The surface this nanobody covers is made of helices and loops, and it presents aromatic side chains alongside a methionine, an isoleucine and a glutamate. It belongs to a rhodanese-like domain-containing protein from Bacillota. All structures here are models, and every effect on binding is predicted from them rather than measured.

Target sequence: MKELETIAFREIEKYKNDRNCIIIDLRSGEQFREGHVDGAWNIPYEYLEEARSMLPRQKLLLLYCERGGTAMLAGKELMEKGYRVKAAVGGFEH

Starting nanobody: DVQLVESGGGLVQPGGSLRLSCAASESIFGMGSMAWYRQGPGEQRELVAVISITGESLYADSVKGRFTISRDNAKNMVYLLMSNLRPEDTAVYYCNRLSDSPWGQGTQVTVSS

Computed backbone of the complex, before any changes:
């Protein structure tokens, strides 16, 4: 059984130009507009399942939110559906 | 409240092209990610394309390579350029934010020979 992998939030910015990774900001559109990790896609958690099939299965999805709880939940859901994912510990707490 | 008005639909033959437009009553820059959805006869509404504030886009597999979403923040417009249309693309198309907001009336696209 796979275990959800994690990554420290401060390490996510190292992947902003990595074409094999997609950084996903799970916070609201309003929070994203106020500040976000450069290169991140804003997909608020409540819309993630609706958008899930559009996400590439061959890339690593790096998820973050405000404090890490939502990213862990979303990461587990995506991993169970066969996506490659890491959830951030910590988050964009501005 | 934000109002979104879709237009540009119509009857087209398979292989044809259409450009859908979405006019917003407020600045779409402040709305964040924008999306096109569609709902075919007897089907659930499905997400077709998303475009971020900065113009990056994602597409459903069923339309990838044929549809292009774009936005013009200065004109408060979102577009969906549809090419190489197929009968299964027949649906009412809706523009919306990738967040909780009311749906517009949509615009009907019918692909039939």

Residues are numbered sequentially along each chain, not by an antibody scheme, and every substitution is in the binder. At the outset, its CDR2 lies against target Phe32, Trp41 and Met54, its CDR3 meets target Ile43 and Tyr47, and its framework Leu47 rests on target Glu50, Ala51 and Met54. Each step begins from the baseline, the best design so far.

The first step combines S57T, Y59V and S99G. In CDR2, Ser57 grazes target Trp41 and Tyr59 grazes target Met54, while Ser99 in CDR3 makes a backbone hydrogen bond to target Tyr47. Carrying these substitutions, the nanobody is predicted to bind about as well as the baseline, which stays in place. The light contacts and the hydrogen bond persist, the latter presumably because a backbone bond needs no serine side chain.

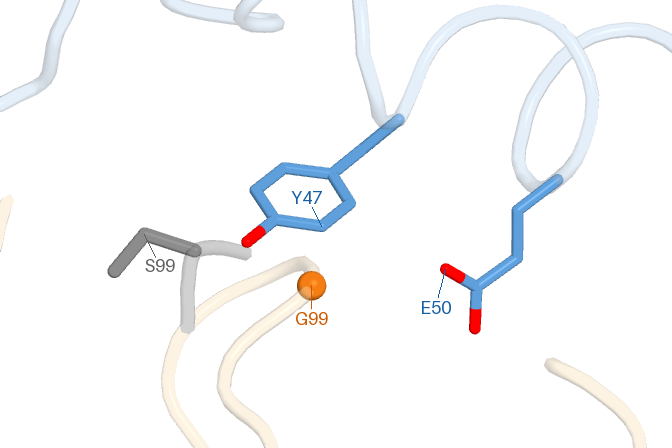
S99G near target Tyr47 and Glu50, with the old binder laid onto the new pose, the old side chain gray, the new residue orange and target residues blue. Here and below, any dashes link polar atoms that lie close in one sampled model; only those that persist from model to model count as bonds in the text.

S57F puts an aromatic ring in place of the small serine at the edge of target Trp41. Predicted binding deteriorates, and the baseline is kept. The variant cannot be placed reliably on the target. Since threonine is tolerated in the preceding combination, the bulk of phenylalanine is a plausible cause.

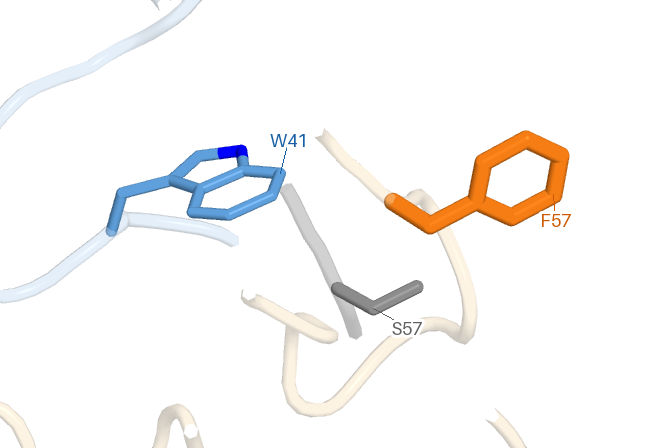
S57F beside target Trp41.

Y59F removes the hydroxyl from the tyrosine that brushes target Met54. The computed affinity shows no real departure from the baseline, so tyrosine stays. Phenylalanine makes the same faint contact, suggesting that the hydroxyl contributes little.

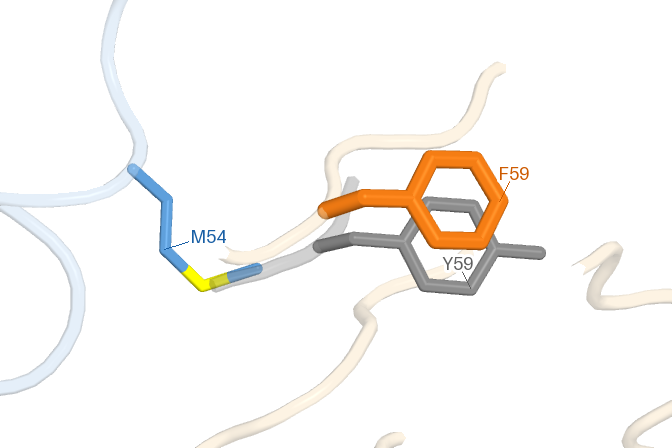
Y59F beside target Met54.

L98F enlarges the CDR3 leucine that rests on target Ile43. With this substitution present, the binder's hold is expected to tighten, and the variant becomes the baseline. Phe98 retains the contact with target Ile43 and extends to Pro44 and Tyr47. A flat aromatic face pairs well with proline and tyrosine rings, and this wider nonpolar coverage probably accounts for the gain.

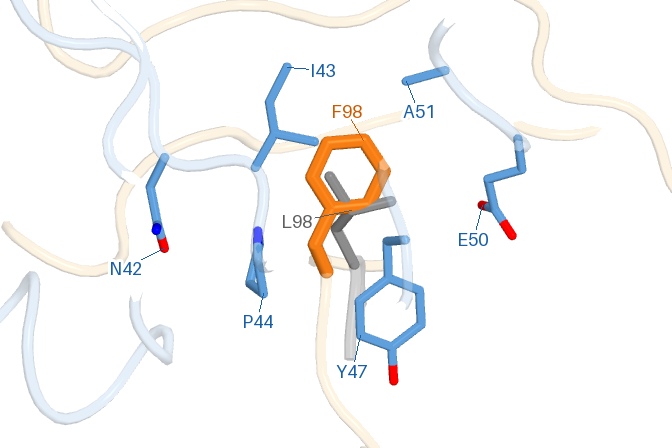
L98F among target Ile43, Pro44, Tyr47 and their neighbors.

Consider I51Y, S52R and D100N together. In CDR2, Ile51 skims target Trp41 and Ser52 sits against it, while Asp100 in CDR3 now has only a marginal contact with target Tyr47. Relative to the baseline, predicted affinity is greatly lowered, and the set is dropped. No dependable bound arrangement emerges. Two larger side chains may crowd the tryptophan, though no single substitution can be blamed.

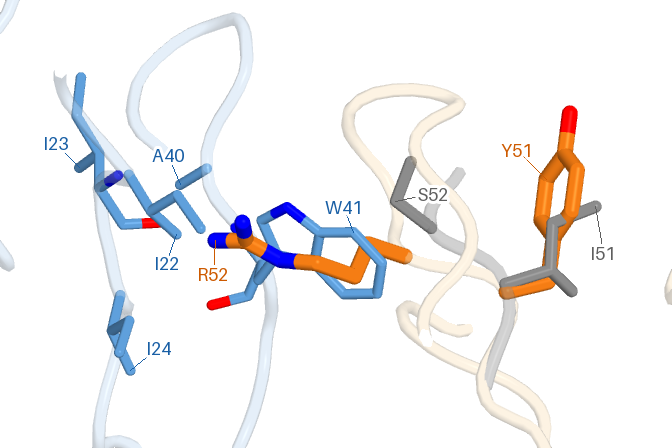
S52R and I51Y near target Ala40, Trp41 and Ile22 to Ile24, with the variant laid onto the earlier design's pose.

The next step joins S52L, L58V and F98Y. Binder Ser52 and Leu58 both lie against target Trp41, Leu58 also meets target Met54, and Phe98 covers target Ile43, Pro44 and Tyr47. So altered, the nanobody is predicted to be a far weaker binder, and the baseline stands. Its position on the target is again uncertain. Disturbing the CDR2 and CDR3 contacts at once may leave it without a secure anchor.

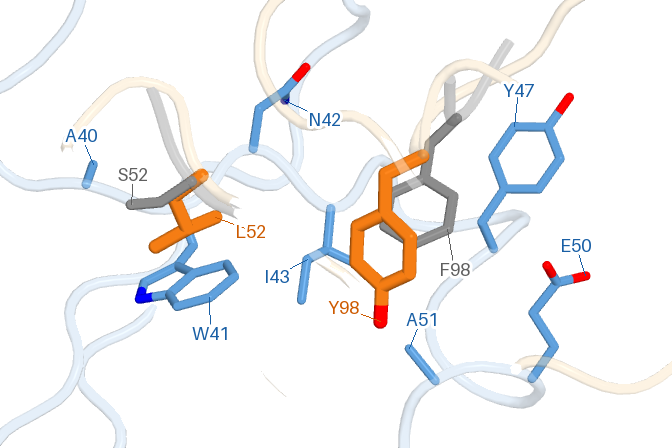
F98Y and S52L near target Trp41, Ile43 and Tyr47, with the variant superposed on the earlier design's pose.

E56D shortens the CDR2 glutamate lying against target Trp41. It comes with D100P and S101T in CDR3, where Asp100 grazes target Tyr47 and Ser101 has no lasting contact. Modelled binding improves over the baseline, and all three are carried forward. Each new residue touches much what its predecessor did, so the contacts do not explain the gain. Proline may stiffen CDR3, but its effect is not isolated.

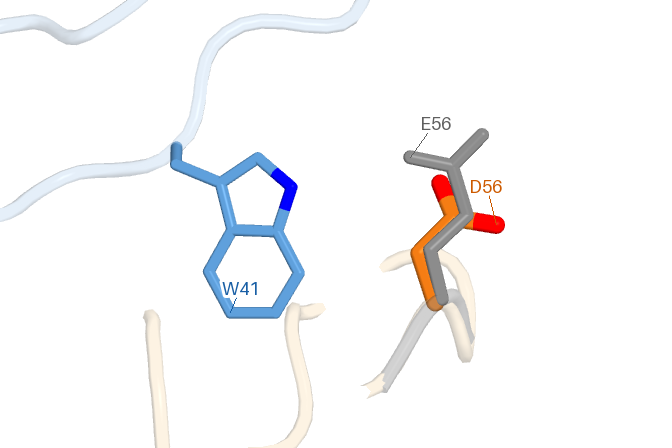
E56D beside target Trp41.

F98I exchanges the ring that spans target Ile43, Pro44 and Tyr47 for a branched aliphatic side chain. The computed affinity shows a steep decline from the baseline, and phenylalanine is retained. Ile98 only skims those residues and target Asn42. Binder Ser99 and Pro100 settle against target Pro44 and Tyr47 respectively, but framework Tyr37 loses the hydrogen bond and packing it has with target Glu50 in the baseline. The interface seems to shift around a side chain too short to replace the ring.

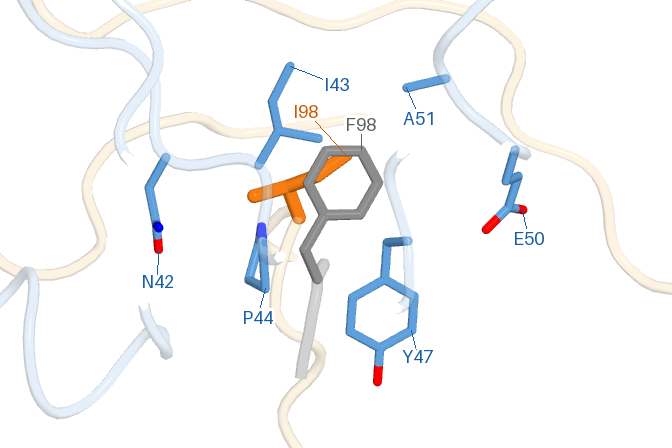
F98I among target Asn42, Ile43, Pro44, Tyr47, Glu50 and Ala51.

L58H introduces a polar ring where the CDR2 leucine bridges target Trp41 and Met54. With histidine there, the binder's hold is expected to loosen greatly, so leucine stays. The model yields no trustworthy complex. A likely reason is that histidine matches neither the shape nor the nonpolar character of this site.

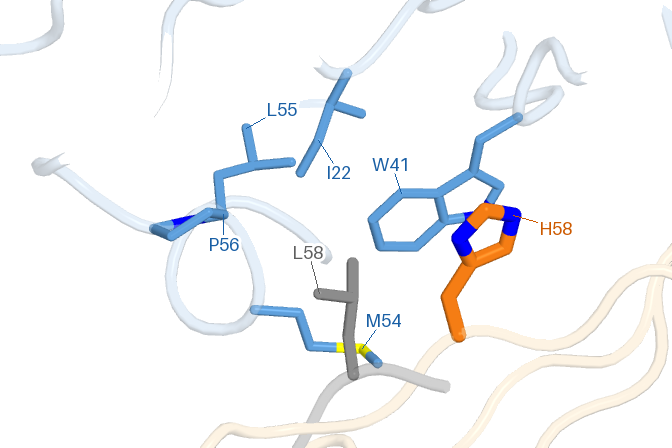
L58H near target Trp41, Met54 and surrounding residues.

Consider S33T, which adds a methyl group to a CDR1 serine in slight contact with target Trp41 and Asn42. Predicted affinity is raised by a large margin, and this design becomes the baseline. Thr33 fits against target Trp41 and hydrogen bonds to the backbone of Asn42. The methyl probably supplies nonpolar contact, while the branching helps orient the hydroxyl.

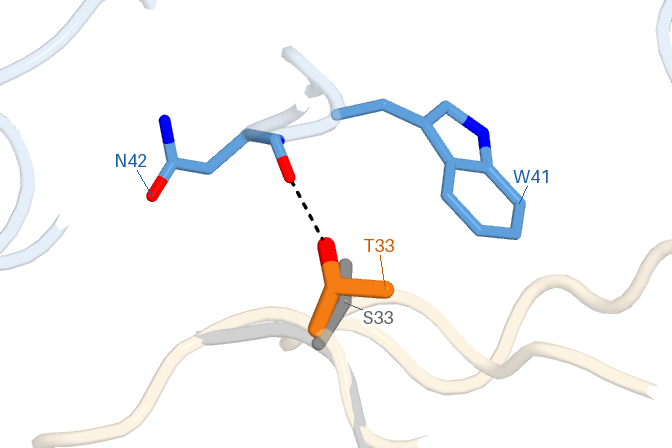
S33T beside target Trp41 and Asn42.

F98I now recurs in the presence of Thr33, again replacing the ring over target Ile43, Pro44 and Tyr47. Carrying it, the nanobody is predicted to bind far more weakly than the baseline, which is kept. This time Ile98 lies against target Ile43 and Tyr47 but misses Pro44. Binder Pro100 gains packing with target Tyr47, while Ser99 loses its backbone hydrogen bond to that residue. Similar results in two backgrounds suggest that shape and reach matter here as well as hydrophobicity.

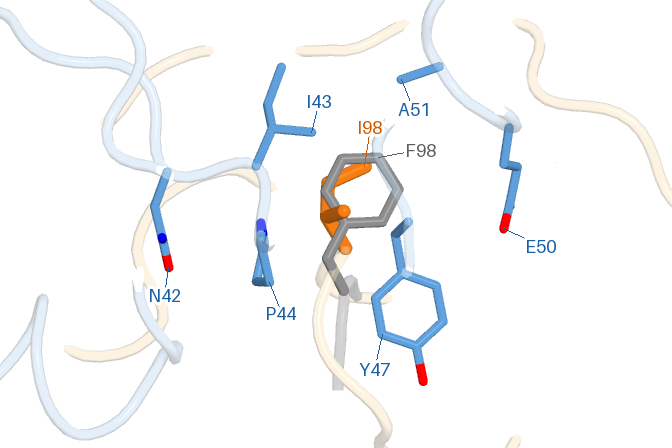
F98I with target Ile43, Pro44, Tyr47 and nearby residues.

I51K places a charge at a CDR2 position that scarcely reaches target Trp41. Modelled binding deteriorates sharply, and the substitution is discarded. Lys51 has the same marginal contact, so the interface offers no explanation. This isoleucine commonly faces into a nanobody's own fold, and lysine may undermine its support of CDR2.

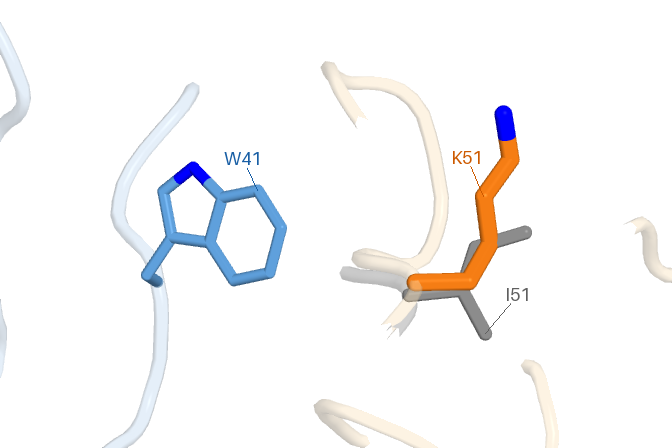
I51K beside target Trp41.

T33N replaces the threonine that rests on target Trp41 and bonds to the backbone of Asn42. The computed affinity falls far below the baseline, and threonine remains. Asn33 preserves both interactions, but binder Ile53 comes away from target Phe32. Together with the serine result, this suggests that threonine's compact, branched shape matters beyond its ability to form the hydrogen bond.

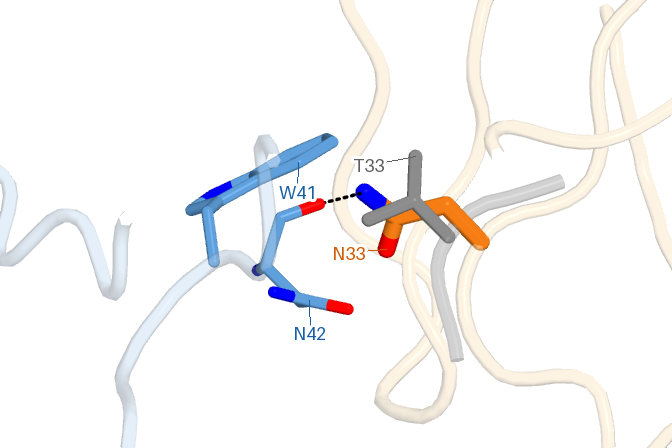
T33N beside target Trp41 and Asn42.

Another step groups Y59L, F98M and S99I. Binder Tyr59 brushes target Met54, Phe98 spans target Ile43, Pro44 and Tyr47, and Ser99 bonds through its backbone to that tyrosine. With these substitutions present, the hold is expected to loosen greatly, and none is kept. Leu59 remains peripheral, Met98 packs against target Ile43 alone, and Ile99 loses the hydrogen bond, merely grazing target Gly29 and Tyr47. The CDR3 losses are the likely cause, though their shares cannot be separated.

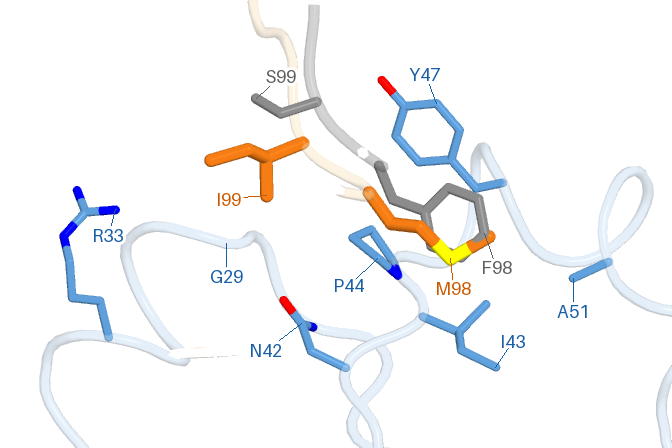
F98M and S99I near target Gly29, Ile43, Pro44 and Tyr47.

Consider L58S, a small polar replacement for the leucine across target Trp41 and Met54. Relative to the baseline, predicted affinity is lowered, and leucine is retained. Ser58 still touches target Met54 and adds a hydrogen bond to its backbone, but no longer packs against Trp41. Binder Thr33 also loses its packing with target Trp41, as does Phe98 with target Pro44. The new bond apparently cannot repay the lost nonpolar contact.

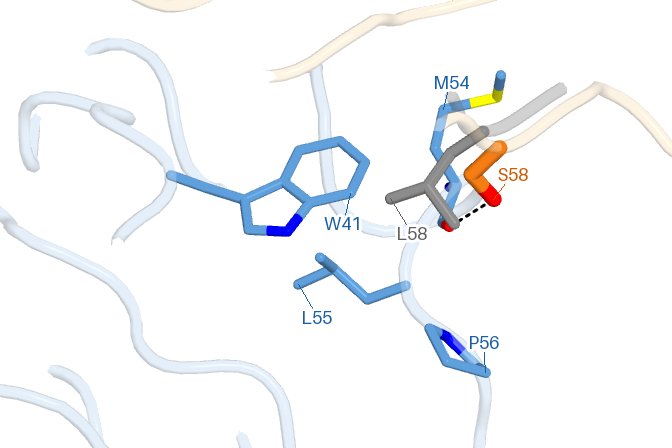
L58S among target Trp41, Met54, Leu55 and Pro56.

D56Y swaps the CDR2 aspartate lying against target Trp41 for an aromatic residue. Carrying it, the nanobody is predicted to be a weaker binder than the baseline, so aspartate stays. Tyr56 also lies against the tryptophan, and the contacts leave the decline unexplained.

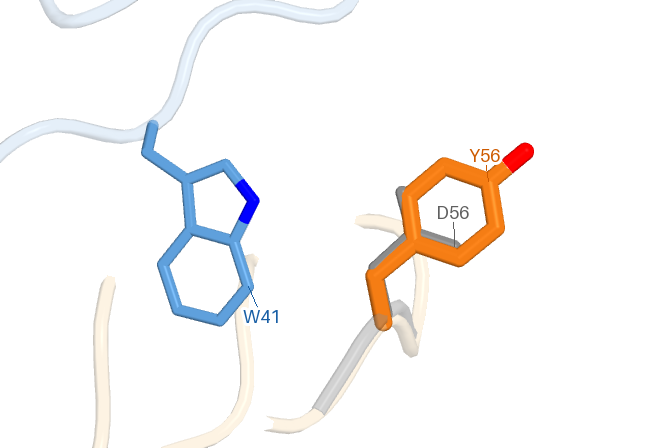
D56Y beside target Trp41.

S52D, Y59G and F98Y arrive together. Binder Ser52 adjoins target Trp41, Tyr59 skims target Met54, and Phe98 covers target Ile43, Pro44 and Tyr47. Modelled binding deteriorates severely versus the baseline, and the set is dropped. The new residues keep those contacts, but binder Thr33 no longer packs against target Trp41. A charge beside the tryptophan, a more flexible backbone or a poorly accommodated hydroxyl could each contribute.

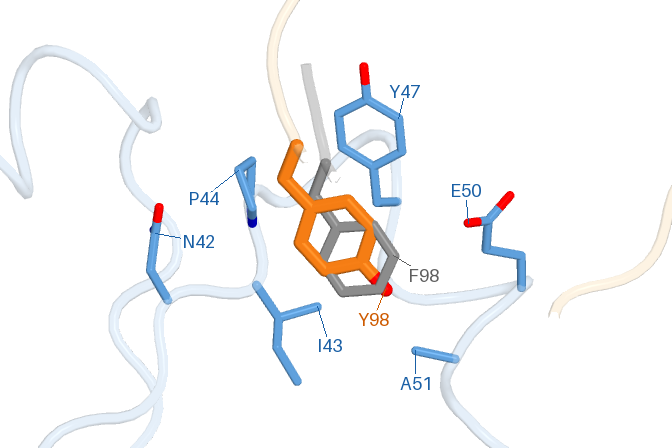
F98Y among target Ile43, Pro44, Tyr47 and their neighbors.

The best design overall carries S33T, E56D, L98F, D100P and S101T. Its interface is modelled with confidence, and it is predicted to bind far better than the starting nanobody.

Final sequence: DVQLVESGGGLVQPGGSLRLSCAASESIFGMGTMAWYRQGPGEQRELVAVISITGDSLYADSVKGRFTISRDNAKNMVYLLMSNLRPEDTAVYYCNRFSPTPWGQGTQVTVSS

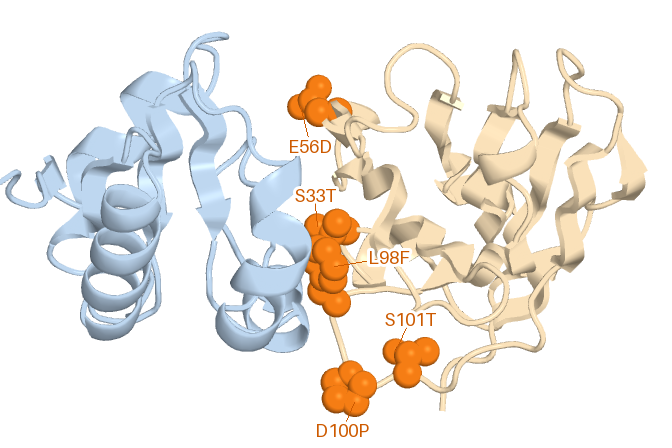
The whole final complex, with the target pale blue, the binder pale orange and the side chains that differ from the start as orange spheres.

The predictions favor a binder that fits closely over two neighboring, largely nonpolar patches. Around target Trp41 and Met54, they favor leucine at binder position 58 to bridge both side chains, and threonine at 33 to combine packing with a bond to the backbone of target Asn42. Over target Ile43, Pro44 and Tyr47, they favor phenylalanine at binder position 98, with a backbone hydrogen bond from position 99. Binder Val50, Ser52 and Asp56 complete the surround of the tryptophan, while Ile53 meets target Phe32, Leu47 meets target Ala51 and Met54, and Tyr37 bonds to target Glu50. Binder Asp56, Pro100 and Thr101 are supported only as a group, and position 59 appears fairly tolerant.

In the binder, the predictions disfavor aliphatic residues at 98, polar ones at 58, serine or asparagine at 33, lysine at 51, tyrosine at 56 and phenylalanine at 57. Larger or charged residues at 52 and tyrosine at 98 fare poorly too, but only in combinations, so the case against them is less certain. On this surface, the models favor a hydrogen bond that comes with close packing over one gained at its expense.